Scientist: The target is the Holliday junction DNA helicase RuvB C-terminal domain-containing protein from an unclassified Spiroplasma.

Target sequence: MEIYKFGLTNQEISYLKLLYKHSVLGIETIQQVMGLQQQIIIKLIEPILIRNFLVEKTFKGRKITEKAIQWLEKEILV

Starting nanobody, numbered sequentially along the chain: QVQLVESGGGLVQAGDSLRLACAASGITDSIKLYGWFRQAPGKEREYIARIRKSGGTAYYADSVKGRYTISRDNAKNTAYLQMNSLKPEDTANYYCAAVTLYVDGGEVNHPIYWGQGTQVTVSS

Predicted starting complex, target first:
Amino acid sequence: MEIYKFGLTNQEISYLKLLYKHSVLGIETIQQVMGLQQQIIIKLIEPILIRNFLVEKTFKGRKITEKAIQWLEKEILV
Amino acid sequence: QVQLVESGGGLVQAGDSLRLACAASGITDSIKLYGWFRQAPGKEREYIARIRKSGGTAYYADSVKGRYTISRDNAKNTAYLQMNSLKPEDTANYYCAAVTLYVDGGEVNHPIYWGQGTQVTVSS
């Protein structure tokens, strides 16, 4: 039952879950928690998330969207 | 870890109302989301409703929309399910669920904790 809508990998889903827990994070905190280089996050993880309107870059940091939150909640509970 | 205890079930007549409560104890600060499910005899468990501990919009399955209301009281670490206009089809064992979040090894884990259930029986 683990259907990866939007063609997401485990790392992209982990990124979303991190923002689900914390709402908004700076790139430095995301890098530290995930143990990844910033270039990997920016070039390999974030583009599909931003393209599908699951993550926004804001002046306060990276923010999970309501679309992504609702999707995650269904995947966790349903 | 979190423990959940449901209460408020019982035998009622069609058209009646009931309010279920789900009291959480343990590491309740880690709770992100409350949910209600039900299981009728011989059927698969059915999702009913969910609400974030932080608040915001509650979400409902179509089968109960307009008749059931989920809420929570964070001071009491308790979620509620108000059930109105009950029908015989609502007869089921009702379960509370809580999702917690924690980070381990750079990964977010989201274990789900379940109560033992409370029986609701609606006679025609």
């Amino acid at each position: 039952m683990e259907i990866y809508k939007f063609g997401l990998t485990n790392q992209e889903i982990s990124y979303l879950k991190l923002l689900y827990k914390h709402s908004v994070l700076g790139i430095e905190t995301i890098q530290q928690v995930m143990g990844l280089q910033q270039q990997i996050i920016i070039k390999l993880i974030e583009p599909i998330l931003i393209r599908n309107f699951l993550v926004e870059k804001t002046f306060k940091g990276r923010k999970i969207t309501e679309k992504a939150i609702q999707w995650l909640e269904k995947e966790i509970l349903v | 870890q979190v423990q959940l205890v449901e209460s408020g079930g019982g035998l009622v007549q069609a058209g009646d109302s009931l309010r279920l409560a789900c009291a959480a104890s343990g590491i309740t600060d880690s709770i992100k989301l409350y949910g209600w499910f039900r299981q009728a005899p011989g059927k698969e468990r059915e999702y009913i409703a969910r609400i974030r501990k932080s608040g915001g919009t509650a979400y409902y399955a179509d089968s109960v929309k307009g008749r059931y209301t989920i809420s929570r009281d964070n001071a009491k670490n308790t979620a509620y399910l108000q059930m109105n206009s009950l029908k015989p089809e609502d007869t089921a064992n009702y379960y509370c669920a809580a999702v917690t979040l924690y980070v381990d090894g750079g990964e977010v884990n989201h274990p789900i904790y379940w109560g033992q259930g409370t029986q609701v029986t609606v006679s025609s």

Colleague: All the structures and binding outcomes here are computational estimates, and none has been measured.

Scientist: What happens with G106->L in the binder's CDR3?

Colleague: It brings a large predicted loss. G106 only grazes the target's V33 and M34, and with leucine the binder has no reliable placement. The loop may need glycine's small size or flexibility here. The starting design remains the incumbent.

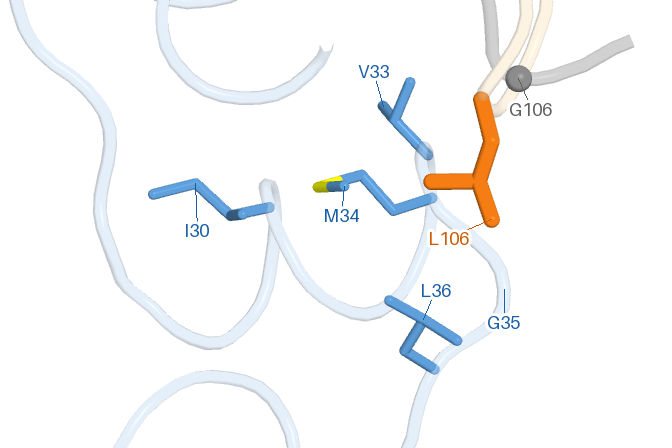
G106->L overlaid on the earlier pose near target V33 and M34, with the old side chain gray, the new one orange and target residues blue. Each close-up shows one of several predicted models, with close polar atoms joined by dashes; the discussion ignores those that don't recur across predictions.

Scientist: How about K32->Q/E107->I/N109->L, across CDR1 and CDR3?

Colleague: That ranks better and becomes the incumbent. K32 lies against target Y20 and hydrogen-bonds to its backbone, whereas Q32 rests on target K21. I107 gives up the glutamate's hydrogen bond to target S14, and L109 brushes target K17. Elsewhere, binder R50 gains a hydrogen bond to target Q70, while several contacts with target L77 disappear. Removing a positive charge near K21 could help, but no single change can take the credit.

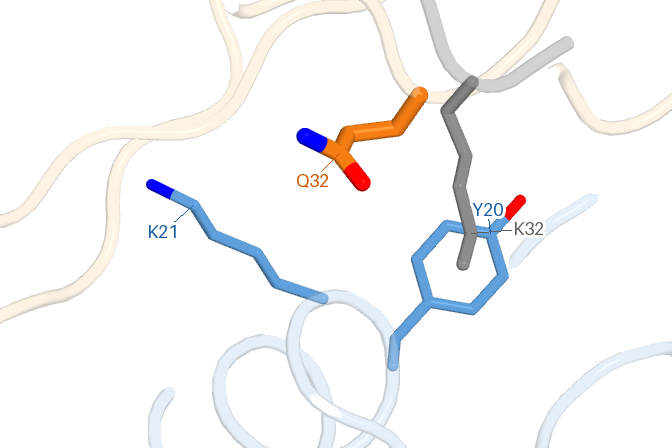
K32->Q beside target Y20 and K21.

Scientist: And V108->L in CDR3?

Colleague: It underperforms badly in silico. V108 sits against target S14 and K17 and makes backbone hydrogen bonds with both. Leucine adds contact with target L18 but loses the bond to S14. The longer side chain may push the loop out of its close fit against that helix.

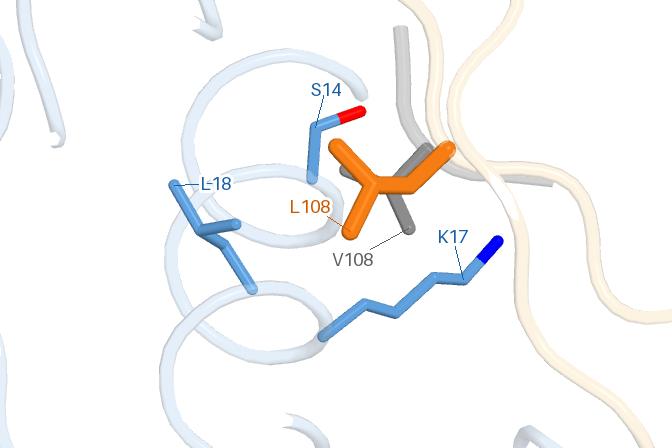
V108->L with target S14, K17 and L18.

Scientist: What about R50->K/Y59->T in CDR2, together with L109->R?

Colleague: The design ranks worse. K50 still touches target E73, but lacks arginine's salt bridge to it and the hydrogen bond to target Q70. Binder position 59 has no steady contact before or after, and 109 still only skims target K17. Lysine may be unable to replace arginine's broad, forked tip, though that change isn't isolated.

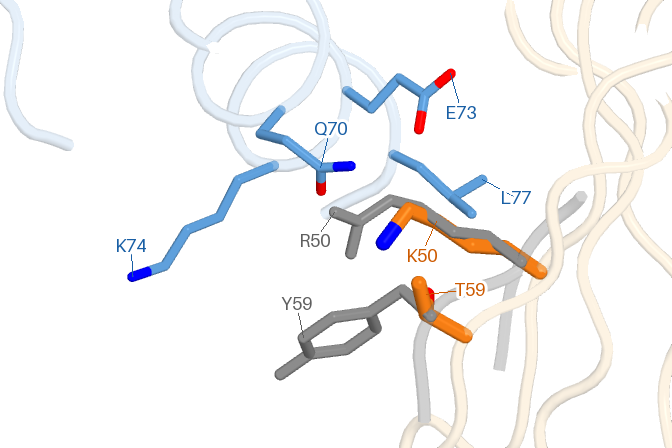
R50->K and Y59->T near target Q70, E73, K74 and L77.

Scientist: What does R50->N do on its own?

Colleague: It is predicted to destabilize the complex severely, leaving no dependable binding arrangement. Asparagine is short and neutral, so it cannot form the salt bridge to target E73 and may not reach Q70. This position appears to need both length and charge.

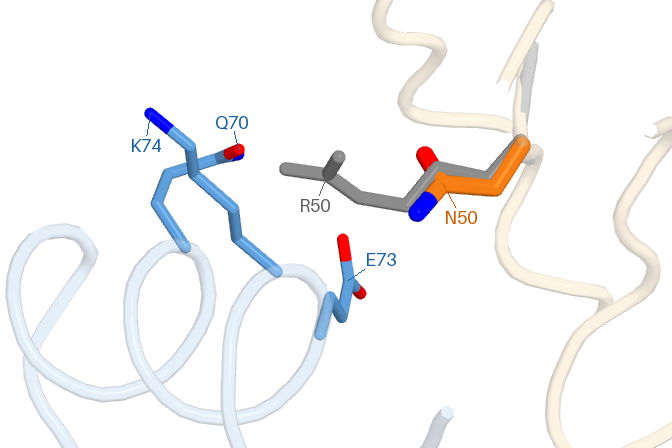
R50->N overlaid on the earlier pose near target Q70, E73 and K74.

Scientist: Back in CDR3, how does L101->K fare?

Colleague: Far worse than the incumbent in the ranking. L101 nestles against target K17 and K21, whose long carbon stems can offer a nonpolar surface. A lysine puts another positive charge beside them, and repulsion plausibly explains why the modelled binder finds no settled position.

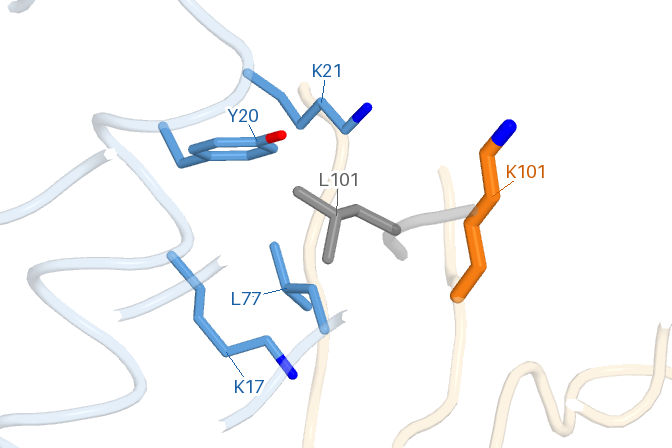
L101->K among target K17, Y20, K21 and L77.

Scientist: And H110->L, further along that loop?

Colleague: That is expected to hurt a great deal. H110 touches target K17 and L77 and hydrogen-bonds to K17 and the backbone of I76. Leucine's side chain cannot make hydrogen bonds, and the binder's placement becomes uncertain. Nonpolar bulk alone seems insufficient here.

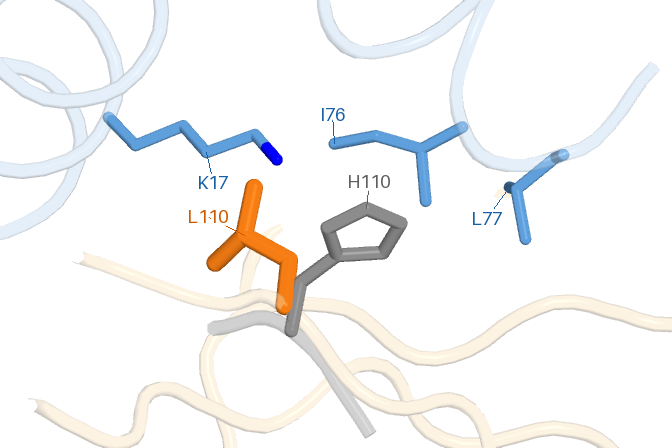
H110->L with target K17, I76 and L77.

Scientist: What comes of L33->F/L101->P/H110->Y?

Colleague: A large predicted loss, with no trustworthy model of the complex. In the incumbent, L33 in CDR1 leans on target E73, L101 on K17 and K21, and H110 links K17 to I76. Two larger rings could crowd the interface, and proline could distort CDR3, but their effects can't be separated.

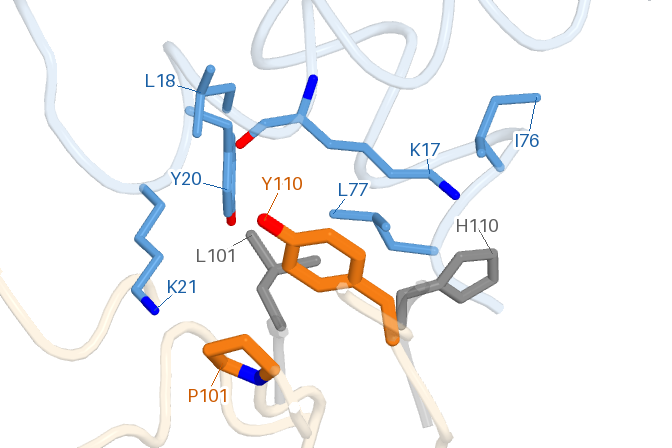
H110->Y and L101->P overlaid on the earlier pose near target K17, Y20, K21, I76 and L77.

Scientist: How does L33->K/R52->E/Y59->Q compare?

Colleague: It ranks far worse. R52 in CDR2 lies against target Y20 and forms a salt bridge with E73, so glutamate would turn attraction into repulsion. The design also replaces L33, which touches E73, and Y59, which has no steady partner. The charge reversal is a likely contributor, but the docking is too uncertain to show new contacts.

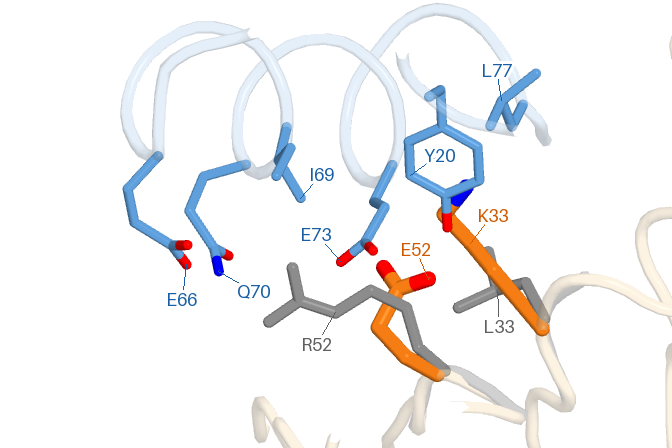
R52->E and L33->K overlaid on the earlier pose near target Y20, E66, I69, Q70 and E73.

Scientist: What about R50->G/Y59->V/I112->Y?

Colleague: These are predicted to destabilize the complex greatly, and no convincing arrangement emerges. Glycine removes the side chain that holds target Q70 and E73, while tyrosine adds bulk where CDR3's I112 meets target V78. Y59 has no steady contact to lose. Given the asparagine result, losing R50 could be enough.

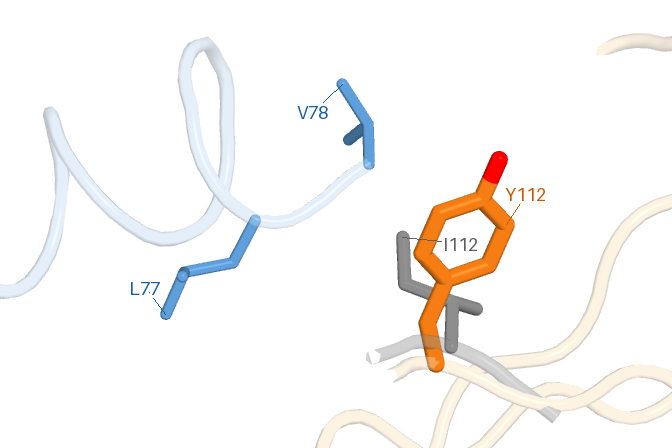
I112->Y overlaid on the earlier pose near target L77 and V78.

Scientist: And R52->K alone?

Colleague: It underperforms by a wide margin in silico. The binder adopts a different pose, in which K52 has no steady contact, so this position loses both target Y20 and the E73 salt bridge. Since the charge is unchanged, arginine's flat shape and several hydrogen-bond donors probably matter.

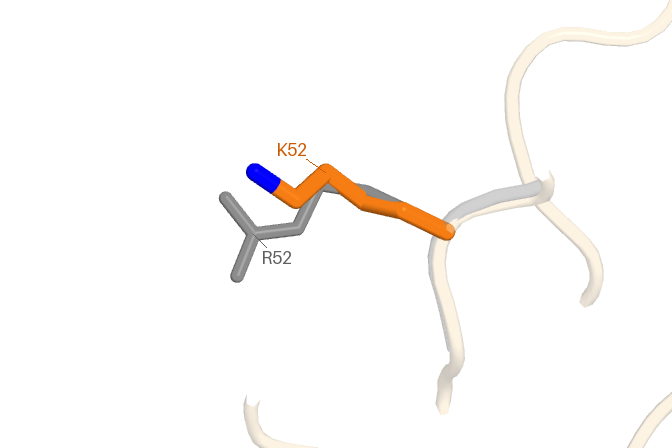
R52->K, with the old binder overlaid on the new pose and no target residue close enough to draw.

Scientist: What is the outlook for T57->S/L101->Y/I112->V?

Colleague: They are expected to hurt heavily, and the binder cannot be placed with confidence. T57 in CDR2 has no steady contact. Tyrosine may be too large for L101's place against target K17 and K21, and valine may fall short of target V78. Neither explanation is tested separately.

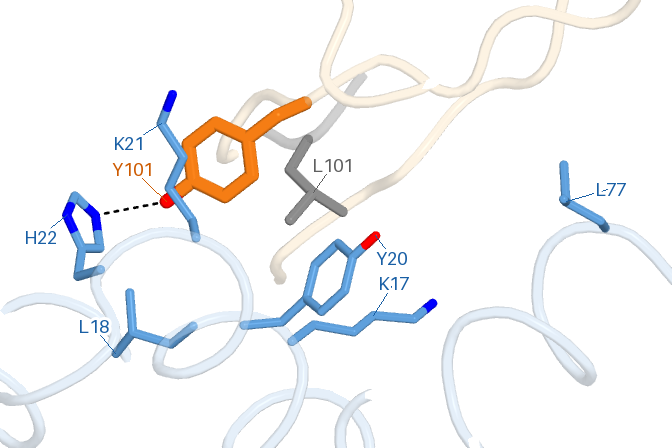
L101->Y among target K17, L18, Y20, K21 and H22.

Scientist: What does P111->D in CDR3 do?

Colleague: It gives a predicted gain and becomes the incumbent. Neither proline nor aspartate touches the target steadily, so the effect looks indirect. Binder L33 and framework F37 regain target L77, and binder V99 meets target I76. Meanwhile, R50 loses its hydrogen bond to Q70, and H110 loses its packing against K17 and its bond to the I76 backbone. Removing proline may let the loop settle differently, although the contacts don't establish why that ranks better.

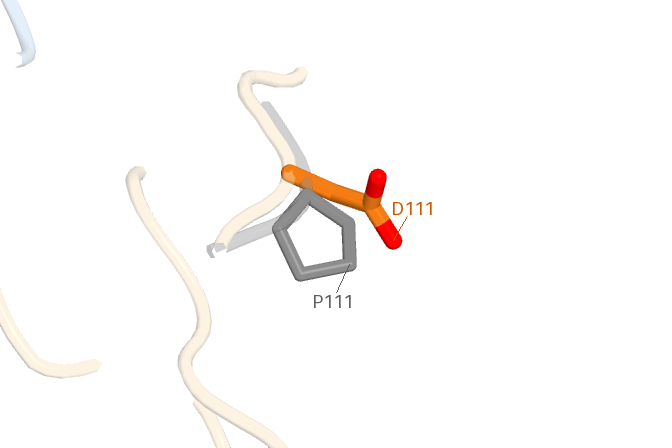
P111->D, with no target residue close enough to draw.

Scientist: From there, how does L101->T/G106->P/I112->H fare?

Colleague: It ranks far worse, with no credible docking. Threonine brings a polar group to the contact with target K17 and K21, proline stiffens the loop near V33 and M34, and histidine replaces an isoleucine now resting on target I76 and L77. Any of these could contribute.

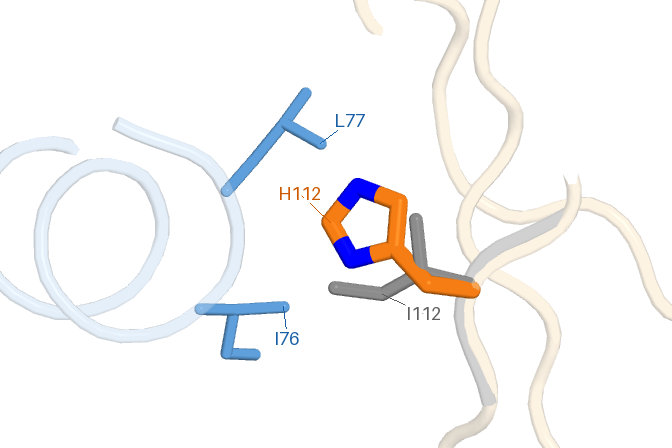
I112->H overlaid on the earlier pose near target I76 and L77.

Scientist: And G35->S/L101->M/G106->A?

Colleague: That underperforms the incumbent in silico. M101 extends leucine's contacts to target Y20 and L77, and A106 presses on target M34. But S35 in CDR1 loses glycine's faint touch on L77, binder L33 and F37 lose L77 too, and Y59 loses a hydrogen bond it makes to target E66 in the incumbent. R50 and H110 each recover a hydrogen bond, so this is a trade of contacts with no clear culprit.

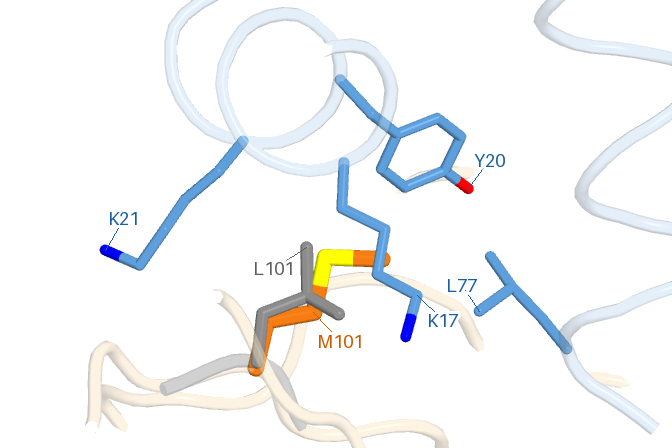
L101->M among target K17, Y20, K21 and L77.

Scientist: What happens with L33->A/R52->K/G106->V?

Colleague: The predicted loss is large, and the pose is unresolved. Alanine shortens the side chain covering target E73 and L77, lysine replaces an arginine now against target Y20 and I69, and valine adds bulk near V33 and M34. Earlier single changes make both 52 and 106 suspects.

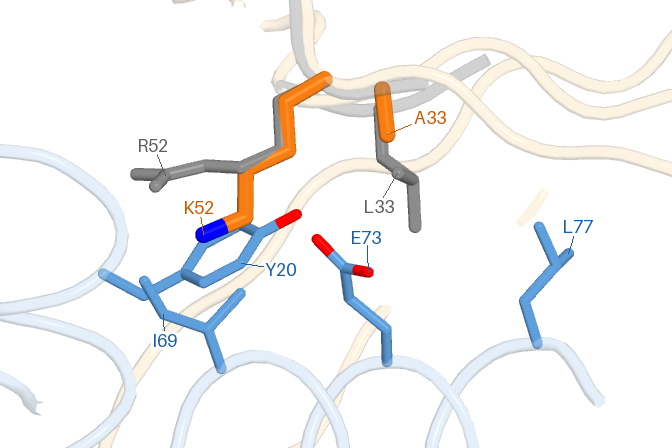
R52->K and L33->A overlaid on the earlier pose near target Y20, I69, E73 and L77.

Scientist: How about L101->Q/V108->L/I112->K?

Colleague: They are expected to hurt substantially. Q101 leaves target K17 and only brushes Y20 and K21. L108 shifts toward K21, losing S14, L18 and both backbone hydrogen bonds. K112 hydrogen-bonds to the backbone of target L77 but lets go of I76. CDR3 appears to slip from its seat, consistent with the earlier V108->L result.

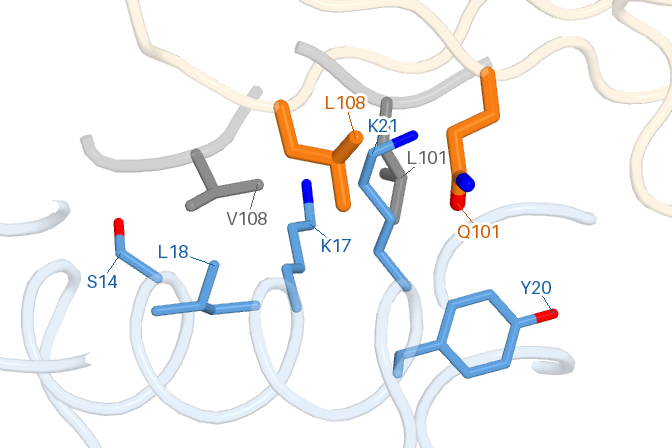
V108->L and L101->Q with target S14, K17, L18, Y20 and K21.

Scientist: And S30->N/Y59->L/L101->V, one in each CDR?

Colleague: This outperforms the incumbent in silico and replaces it. N30 hydrogen-bonds to target K21, where serine has no steady contact. V101 keeps K17 and K21, adds Y20 and makes a backbone hydrogen bond with K21. L59 surrenders tyrosine's hydrogen bonds to target E66 and Q70, but binder R50 regains Q70 and binder S54 bonds to target S23. Some contacts go, including V108's backbone bond to K17. A compact valine may let the loop approach K21 more closely, though the gain belongs to the three changes together.

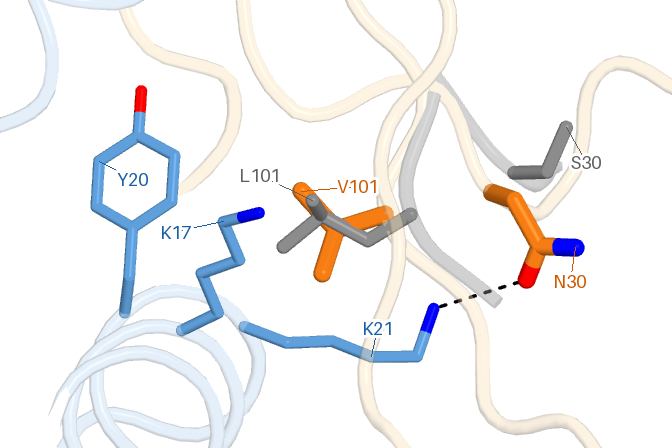
L101->V and S30->N beside target K17, Y20 and K21.

Scientist: Which design is best overall?

Colleague: That last one, which ranks far better than the start and has a confidently predicted interface. It carries S30->N/K32->Q/Y59->L/L101->V/E107->I/N109->L/P111->D.

Its sequence is: QVQLVESGGGLVQAGDSLRLACAASGITDNIQLYGWFRQAPGKEREYIARIRKSGGTALYADSVKGRYTISRDNAKNTAYLQMNSLKPEDTANYYCAAVTVYVDGGIVLHDIYWGQGTQVTVSS

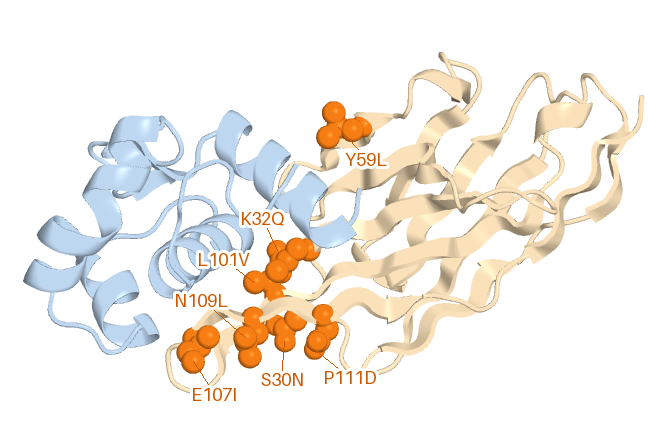
The whole final complex, with the target pale blue, the binder pale orange and side chains that differ from the start as orange spheres.

Scientist: So what does this target want from a binder?

Colleague: The predictions favor arginines at binder positions 50 and 52, forming salt bridges with target E73, with R50 also reaching Q70 and R52 reaching E66. Along the target helix bearing S14, K17, Y20 and K21, they favor compact nonpolar valines at 101 and 108, histidine at 110 for hydrogen bonding, and neutral polar N30 and Q32. Binder G106 is best left small, and 111 does better as aspartate than proline.

The target's hydrophobic I76, L77 and V78 are covered by binder L33, V99 and I112 and framework F37, Y47 and W114, although none of these is tested alone. The predictions argue against replacing either arginine, even with lysine, putting positive charge at 101, removing the polar ring at 110, or adding bulk at 106 or 108.